Designing a minibinder against a bacterial DNA ligase family protein

How can a small protein grip a surface where positive charges sit beside aromatic rings and prolines? Lysines and arginines offer salt bridges but compete with water for partners, while rings need nonpolar surfaces that fit them closely. That is the problem at this site on a bacterial protein with an ATP-dependent DNA ligase family domain.

Target sequence: MREVVLGPVWLMQPIPYFGEELEGDWICEPKYDGWRIQLIKCSNDEIKIFGRRLEKNPDWTKKLYYLAGKLKKILPSGTILDAELCSDNGRRFIPSLFCPNPKAKPQIFVFDIIYLNNEFLGNKKLSERKQILKKEINFEEPFYYTEFEPLKDINEALKNAIKQNHEGIIVKKLKSLYIISKDAPTATADWRKIKT

Starting 83-residue minibinder: MDEEELAELFSELEEETGDPKLFSAENIDALLDAAGLDRDGRLSPEERREARRRARRILRRIRRKLGGRRSRAFRRLRRALRR

Modelled complex:
Amino acid sequence: MREVVLGPVWLMQPIPYFGEELEGDWICEPKYDGWRIQLIKCSNDEIKIFGRRLEKNPDWTKKLYYLAGKLKKILPSGTILDAELCSDNGRRFIPSLFCPNPKAKPQIFVFDIIYLNNEFLGNKKLSERKQILKKEINFEEPFYYTEFEPLKDINEALKNAIKQNHEGIIVKKLKSLYIISKDAPTATADWRKIKT
Amino acid sequence: MDEEELAELFSELEEETGDPKLFSAENIDALLDAAGLDRDGRLSPEERREARRRARRILRRIRRKLGGRRSRAFRRLRRALRR
Repeated sequence: MREVVLGPVWLMQPIPYFGEELEGDWICEPKYDGWRIQLIKCSNDEIKIFGRRLEKNPDWTKKLYYLAGKLKKILPSGTILDAELCSDNGRRFIPSLFCPNPKAKPQIFVFDIIYLNNEFLGNKKLSERKQILKKEINFEEPFYYTEFEPLKDINEALKNAIKQNHEGIIVKKLKSLYIISKDAPTATADWRKIKT
Repeated sequence: MDEEELAELFSELEEETGDPKLFSAENIDALLDAAGLDRDGRLSPEERREARRRARRILRRIRRKLGGRRSRAFRRLRRALRR
């Protein structure tokens, strides 16, 4: 079913990992230390760039407009990507990315796709959304596909994240759907955050 | 005041002052520390006092560059740093 993409959505949120056994098949992603960001090419081809707290109207399009030309090139119409905005100099320099003369370079790690070609993808499993994301989006600097691995051992995964200077890990159930609510974010037990 | 609100203020003040070096890495660090947005661990009282001293010097630089012009962003930044 085709839908008109006009603007941002309430992004899905993880809950903490509480130490319980995780049933089924899970993957592990790095937990980037940045700001949640959504990258939008509307159905009319307008580019919008938003944060996650929609109640605060987090429209970053103007101040991050230097990204818009490349987004226009790599995104199909009616597309929303879910990502993390980082800087090449760490979280403390993310505010600089919004200045007229930034003192850091953006690094945007894309980990999900919510819409593609005016189609809502949230009824597809995470595994399918990952395949679609990798196949359909031609990633180039400063936009990067977030790599992931099957989850085997949480402690080992966390040790590896520490070695790579990540904030922690996010573990996600492969069957996870993307749930969009009309007026608030949805927290999901299918995504678990584990900080170092 | 959070990091997103500070980013808005930094962006506005860089435009208003016309000083492309105002928000150097050192200055951003000092302002975030002074605003209580310290790293993973809390700053010691001594470290926070030092950050506040550096932040006051930055505020004086901003005021000089504004040259008497009124700035809502400057007022908001000063208020955020008084804690």

All structures and changes in binding here come from computation, not from measurement. Each variant makes one mutation in the parent, the best binder so far, and is compared with it.

1. Q: Binder loop residue R39 rests against target R92, two positive charges side by side. What does R39Y do? A: Computed binding goes down. The tyrosine packs against target R91 instead, and binder E14 gains a salt bridge to target K103. These contacts do not explain the loss.

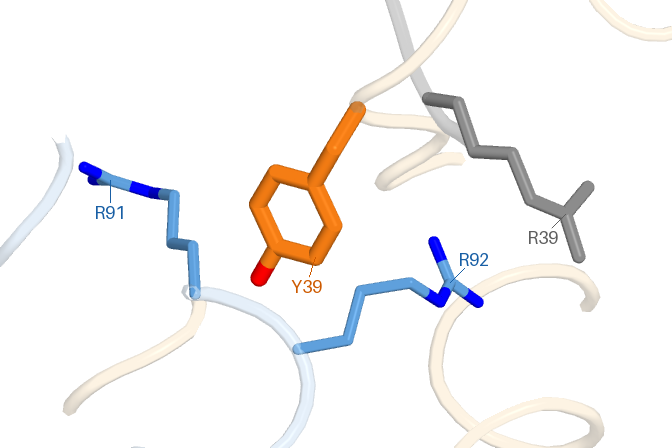
R39Y near target R91 and R92, with the old side chain gray, the new one orange and target residues blue. The close-ups each come from a single predicted structure, whose polar contacts are dashed; the text follows the consensus of the predictions, so the two can differ.

2. Q: E3, in the binder's first helix, touches target W35 and forms a salt bridge with R91. What happens with E3K? A: The predicted loss is large, and the variant has no reliable pose. Lysine probably turns the attraction to R91 into repulsion.

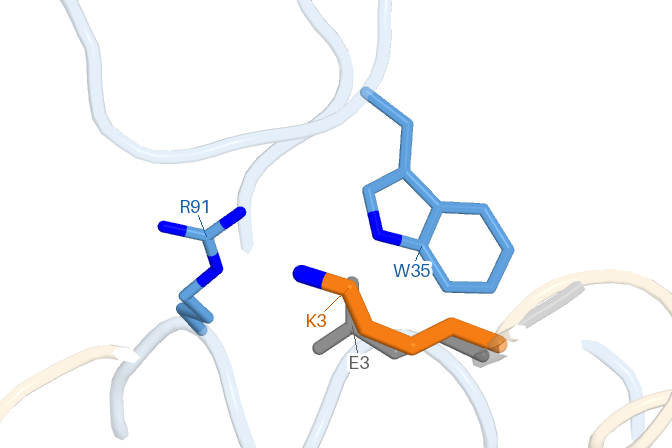
E3K beside target W35 and R91.

3. Q: Further along that helix, E14 lies against target P100 and hydrogen-bonds to N101, including its backbone. How does E14R fare? A: It is far inferior by the score, and cannot be placed with confidence. Arginine's charged group donates hydrogen bonds but cannot accept them, so it is unlikely to stand in for glutamate.

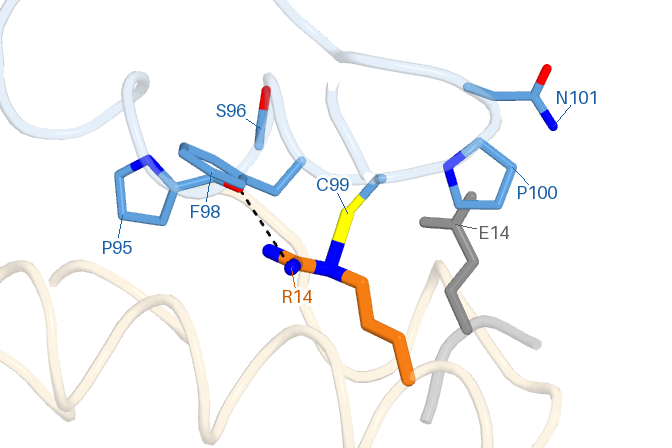
E14R with target F98, C99, P100 and N101.

4. Q: Can E3Y put a ring where the binder's glutamate meets target W35 and R91? A: The mutation is expected to reduce affinity sharply, and leaves the pose uncertain. Tyrosine and lysine both give up the negative charge, suggesting that the salt bridge to R91 matters.

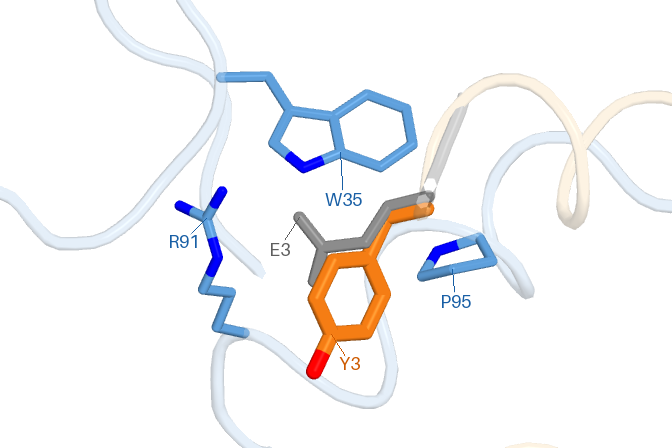
E3Y among target W35, R91 and P95.

5. Q: F10, in the binder's first helix, packs against target P95. What follows from F10Q? A: Computed binding falls steeply, with no dependable arrangement of the two chains. Aromatic faces pair well with proline rings, and polar glutamine is probably a poor substitute.

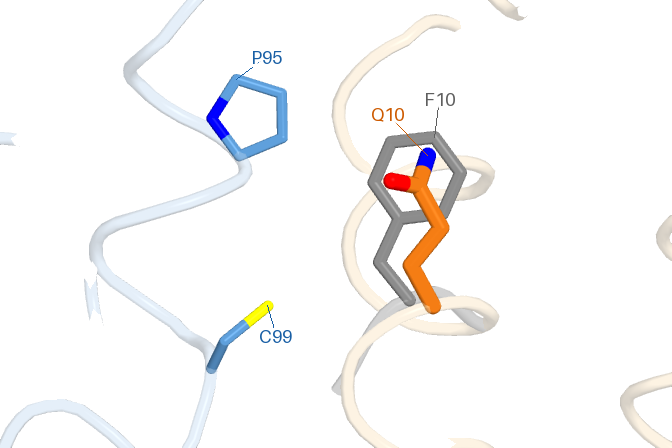
F10Q near target P95 and C99.

6. Q: Binder E15, also in the first helix, touches target P100 without any salt bridge or hydrogen bond. What does E15M bring? A: A predicted gain, and this variant becomes the parent. Methionine keeps the P100 contact. Its flexible, nonpolar chain may cover the proline without the cost of pulling a charge away from water.

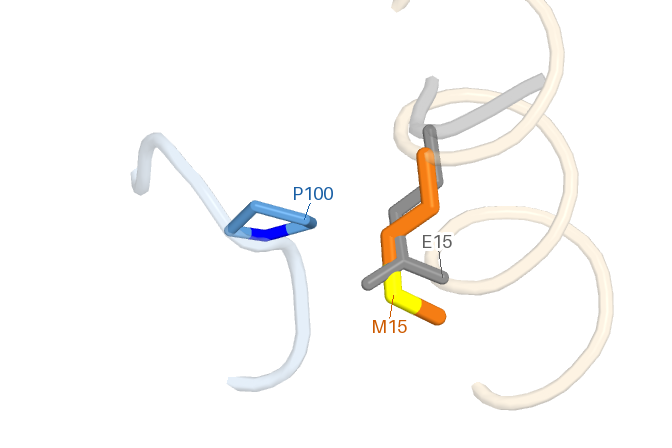
E15M next to target P100.

7. Q: What if E14F replaces the binder glutamate that touches target P100 and hydrogen-bonds to N101? A: Computed binding goes down. Phenylalanine still meets P100 but cannot make the hydrogen bonds. Binder E8 picks up target W60 and binder S11 packs on target F98, while binder F10, M15 and P20 lose packing contacts. The new contacts apparently fail to compensate.

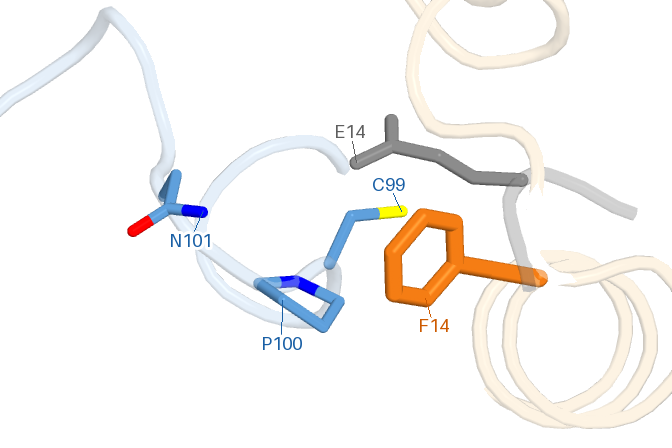
E14F with target C99, P100 and N101.

8. Q: Binder R39 still sits near the like charge of target R92. How does R39N compare? A: It is inferior by the score, although asparagine packs against R92. Two neutral replacements now remove the apparent repulsion without benefit, for reasons the interface does not reveal.

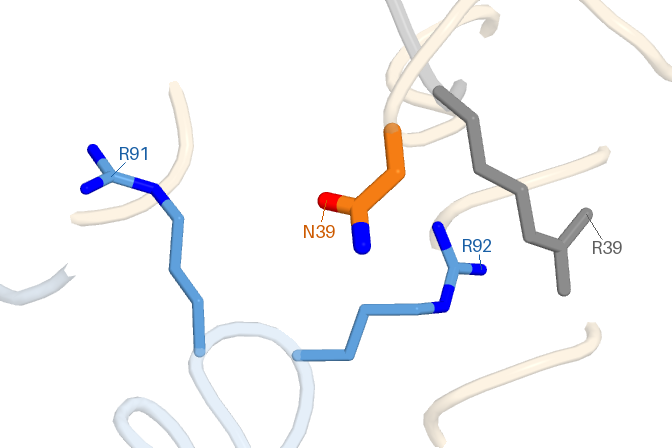
R39N beside target R91 and R92.

9. Q: In the binder's second helix, I28 rests on target S96. What is the effect of I28T? A: A large predicted loss, with no trustworthy pose. Threonine is also branched, but smaller and more polar, so it may leave this patch poorly filled.

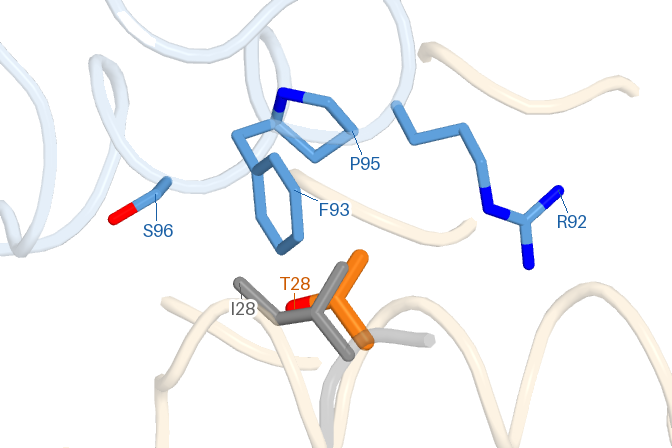
I28T near target R92, F93, P95 and S96.

10. Q: E14D keeps the binder's negative charge where glutamate touches target P100 and hydrogen-bonds to N101. What happens? A: Computed binding drops a long way. Aspartate retains P100 but loses the N101 bonds. Binder P20 also loses target N101 and K103, and binder F23 loses target C99. Being one carbon shorter, aspartate probably cannot reach, so charge alone seems insufficient.

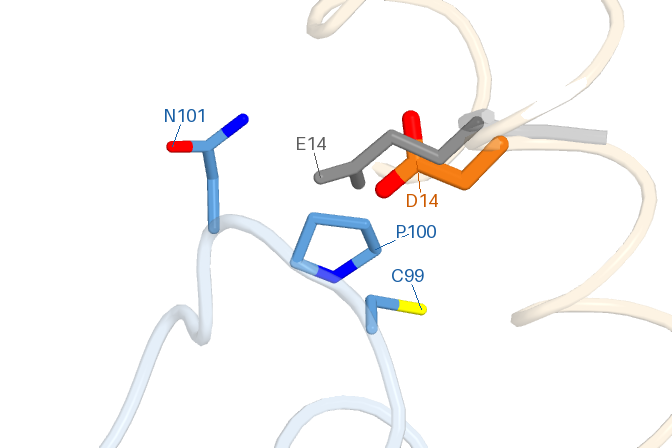
E14D with target C99, P100 and N101.

11. Q: L32, in the binder's second helix, lies against target R92. How does L32G fare? A: It is expected to reduce affinity greatly, and no convincing complex emerges. Glycine removes the side chain and tends to loosen helices, and either effect could be responsible.

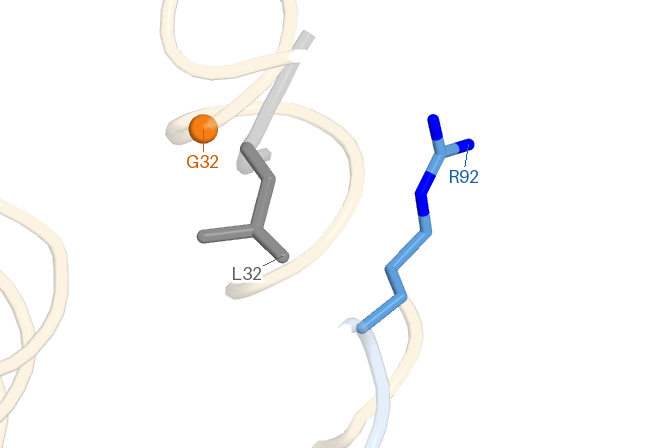
L32G beside target R92.

12. Q: Near the start of the binder's first helix, E4 packs against target W35 and W60. What does E4V do there? A: The result is a predicted loss. The binder adopts a different pose, with valine touching target W60, K63 and F98 but not W35. Valine may be too short to span both tryptophans, though the changed pose makes the cause uncertain.

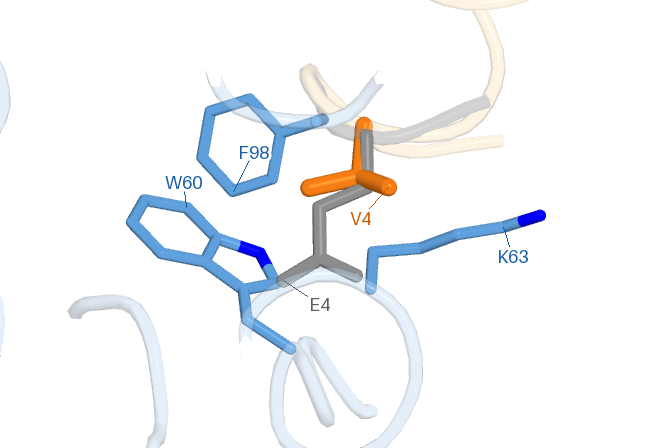
E4V with target W60, K63 and F98.

13. Q: Binder M15 covers target P100. How does an aromatic ring compare, in M15F? A: Computed binding decreases. Phenylalanine only grazes P100, and binder F23 loses target C99, although binder E14 gains a salt bridge to target K103 and binder D29 packs on target R92. The rigid ring probably cannot settle where methionine does.

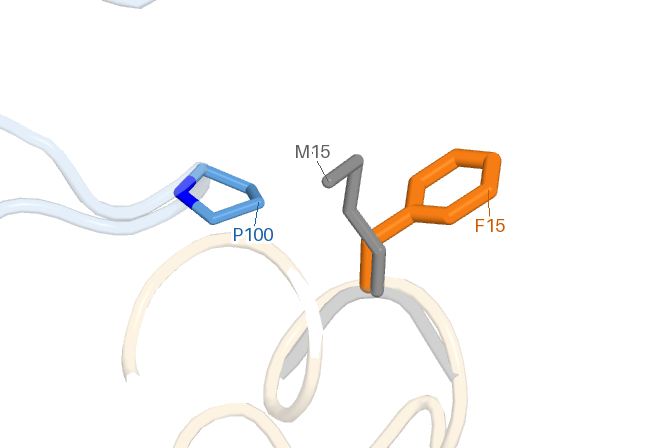
M15F next to target P100.

14. Q: And what if M15L puts leucine in place of that binder methionine on target P100? A: This variant is inferior by the score. Leucine makes little contact with P100, and binder E14 loses its bond to the target's N101 backbone. Binder R39 also ceases to lie close to target R92. Reach and flexibility seem to matter at position 15, beyond hydrophobicity.

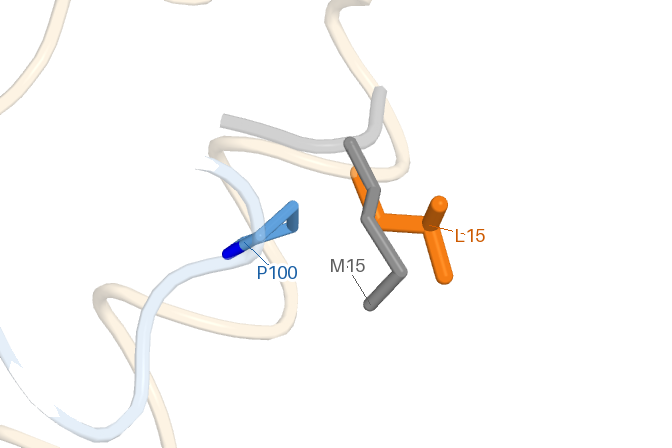
M15L next to target P100.

15. Q: K21, in the loop after the binder's first helix, has no consistent target contact. What comes of K21E? A: Computed binding goes up, and the mutation joins E15M in the parent. Glutamate forms a salt bridge with target K103, likely turning an idle position into a useful attraction.

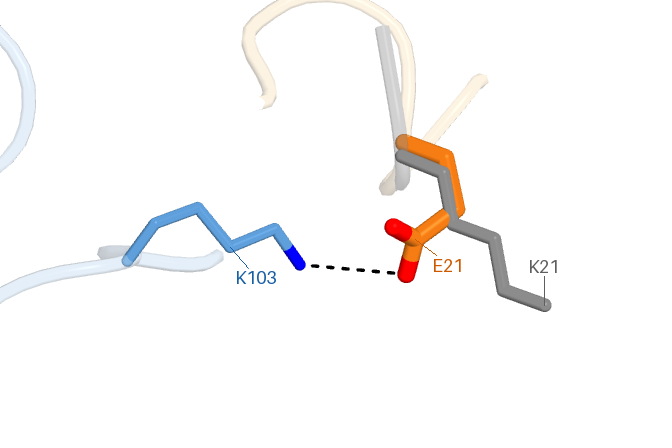
K21E near target K103.

16. Q: A25, in the binder's second helix, touches target F93. What does A25H change? A: It is expected to enhance affinity, and is kept. Histidine retains F93 and also reaches target N89, K103 and A104, plausibly filling space that alanine leaves empty. Elsewhere, binder E3 gains a hydrogen bond to target W35, and binder L37 a backbone hydrogen bond to target R92.

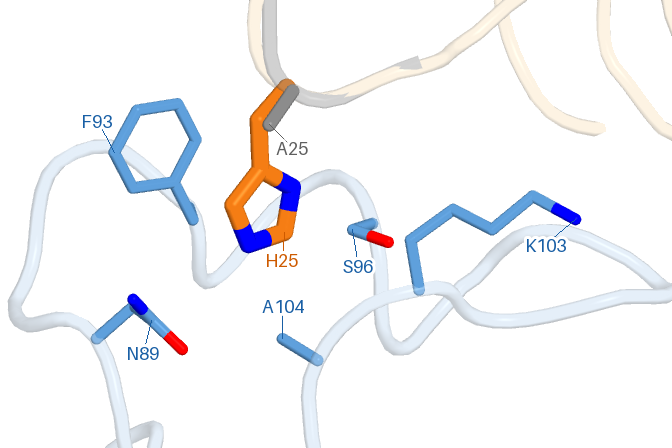
A25H among target N89, F93, S96, K103 and A104.

The best design combines E15M, K21E and A25H. It is far superior to the starting binder by the score, and its interface is predicted with confidence.

Final sequence: MDEEELAELFSELEMETGDPELFSHENIDALLDAAGLDRDGRLSPEERREARRRARRILRRIRRKLGGRRSRAFRRLRRALRR

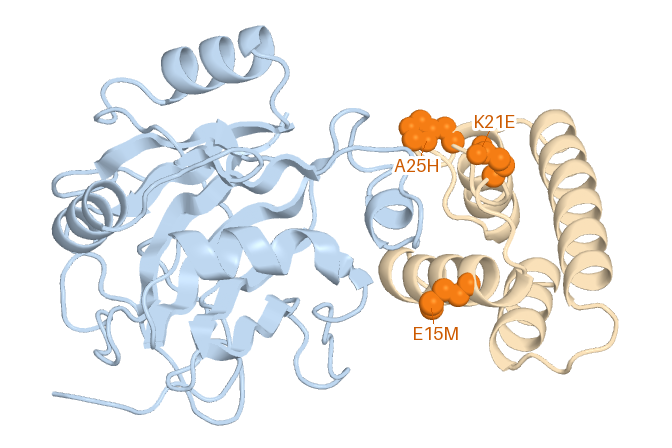
The final complex, with the target pale blue, the binder pale orange and side chains that differ from the start as orange spheres.

What does this target want? The predictions favor acidic binder residues with specific partners: E3 at target R91, E21 at K103, and E14 with the length to hydrogen-bond to N101. Binder D2, D29 and D33 also form salt bridges, with target R53, K56 and R92, but these positions are untested.

For packing, the predictions favor aromatic F10 on target P95, flexible M15 on P100, and full-sized nonpolar I28 and L32 against the helix-and-loop stretch from R92 to S96. Histidine at binder position 25 extends the contact around target F93, and E4 spans target W35 and W60.

They argue against positive or aromatic residues at binder positions 3 and 14, shorter side chains at 4, 14, 28 and 32, glutamine at 10, and phenylalanine or leucine at 15. Binder R39 is also preferred over both neutral replacements tried, despite its like-charged neighbor on the target.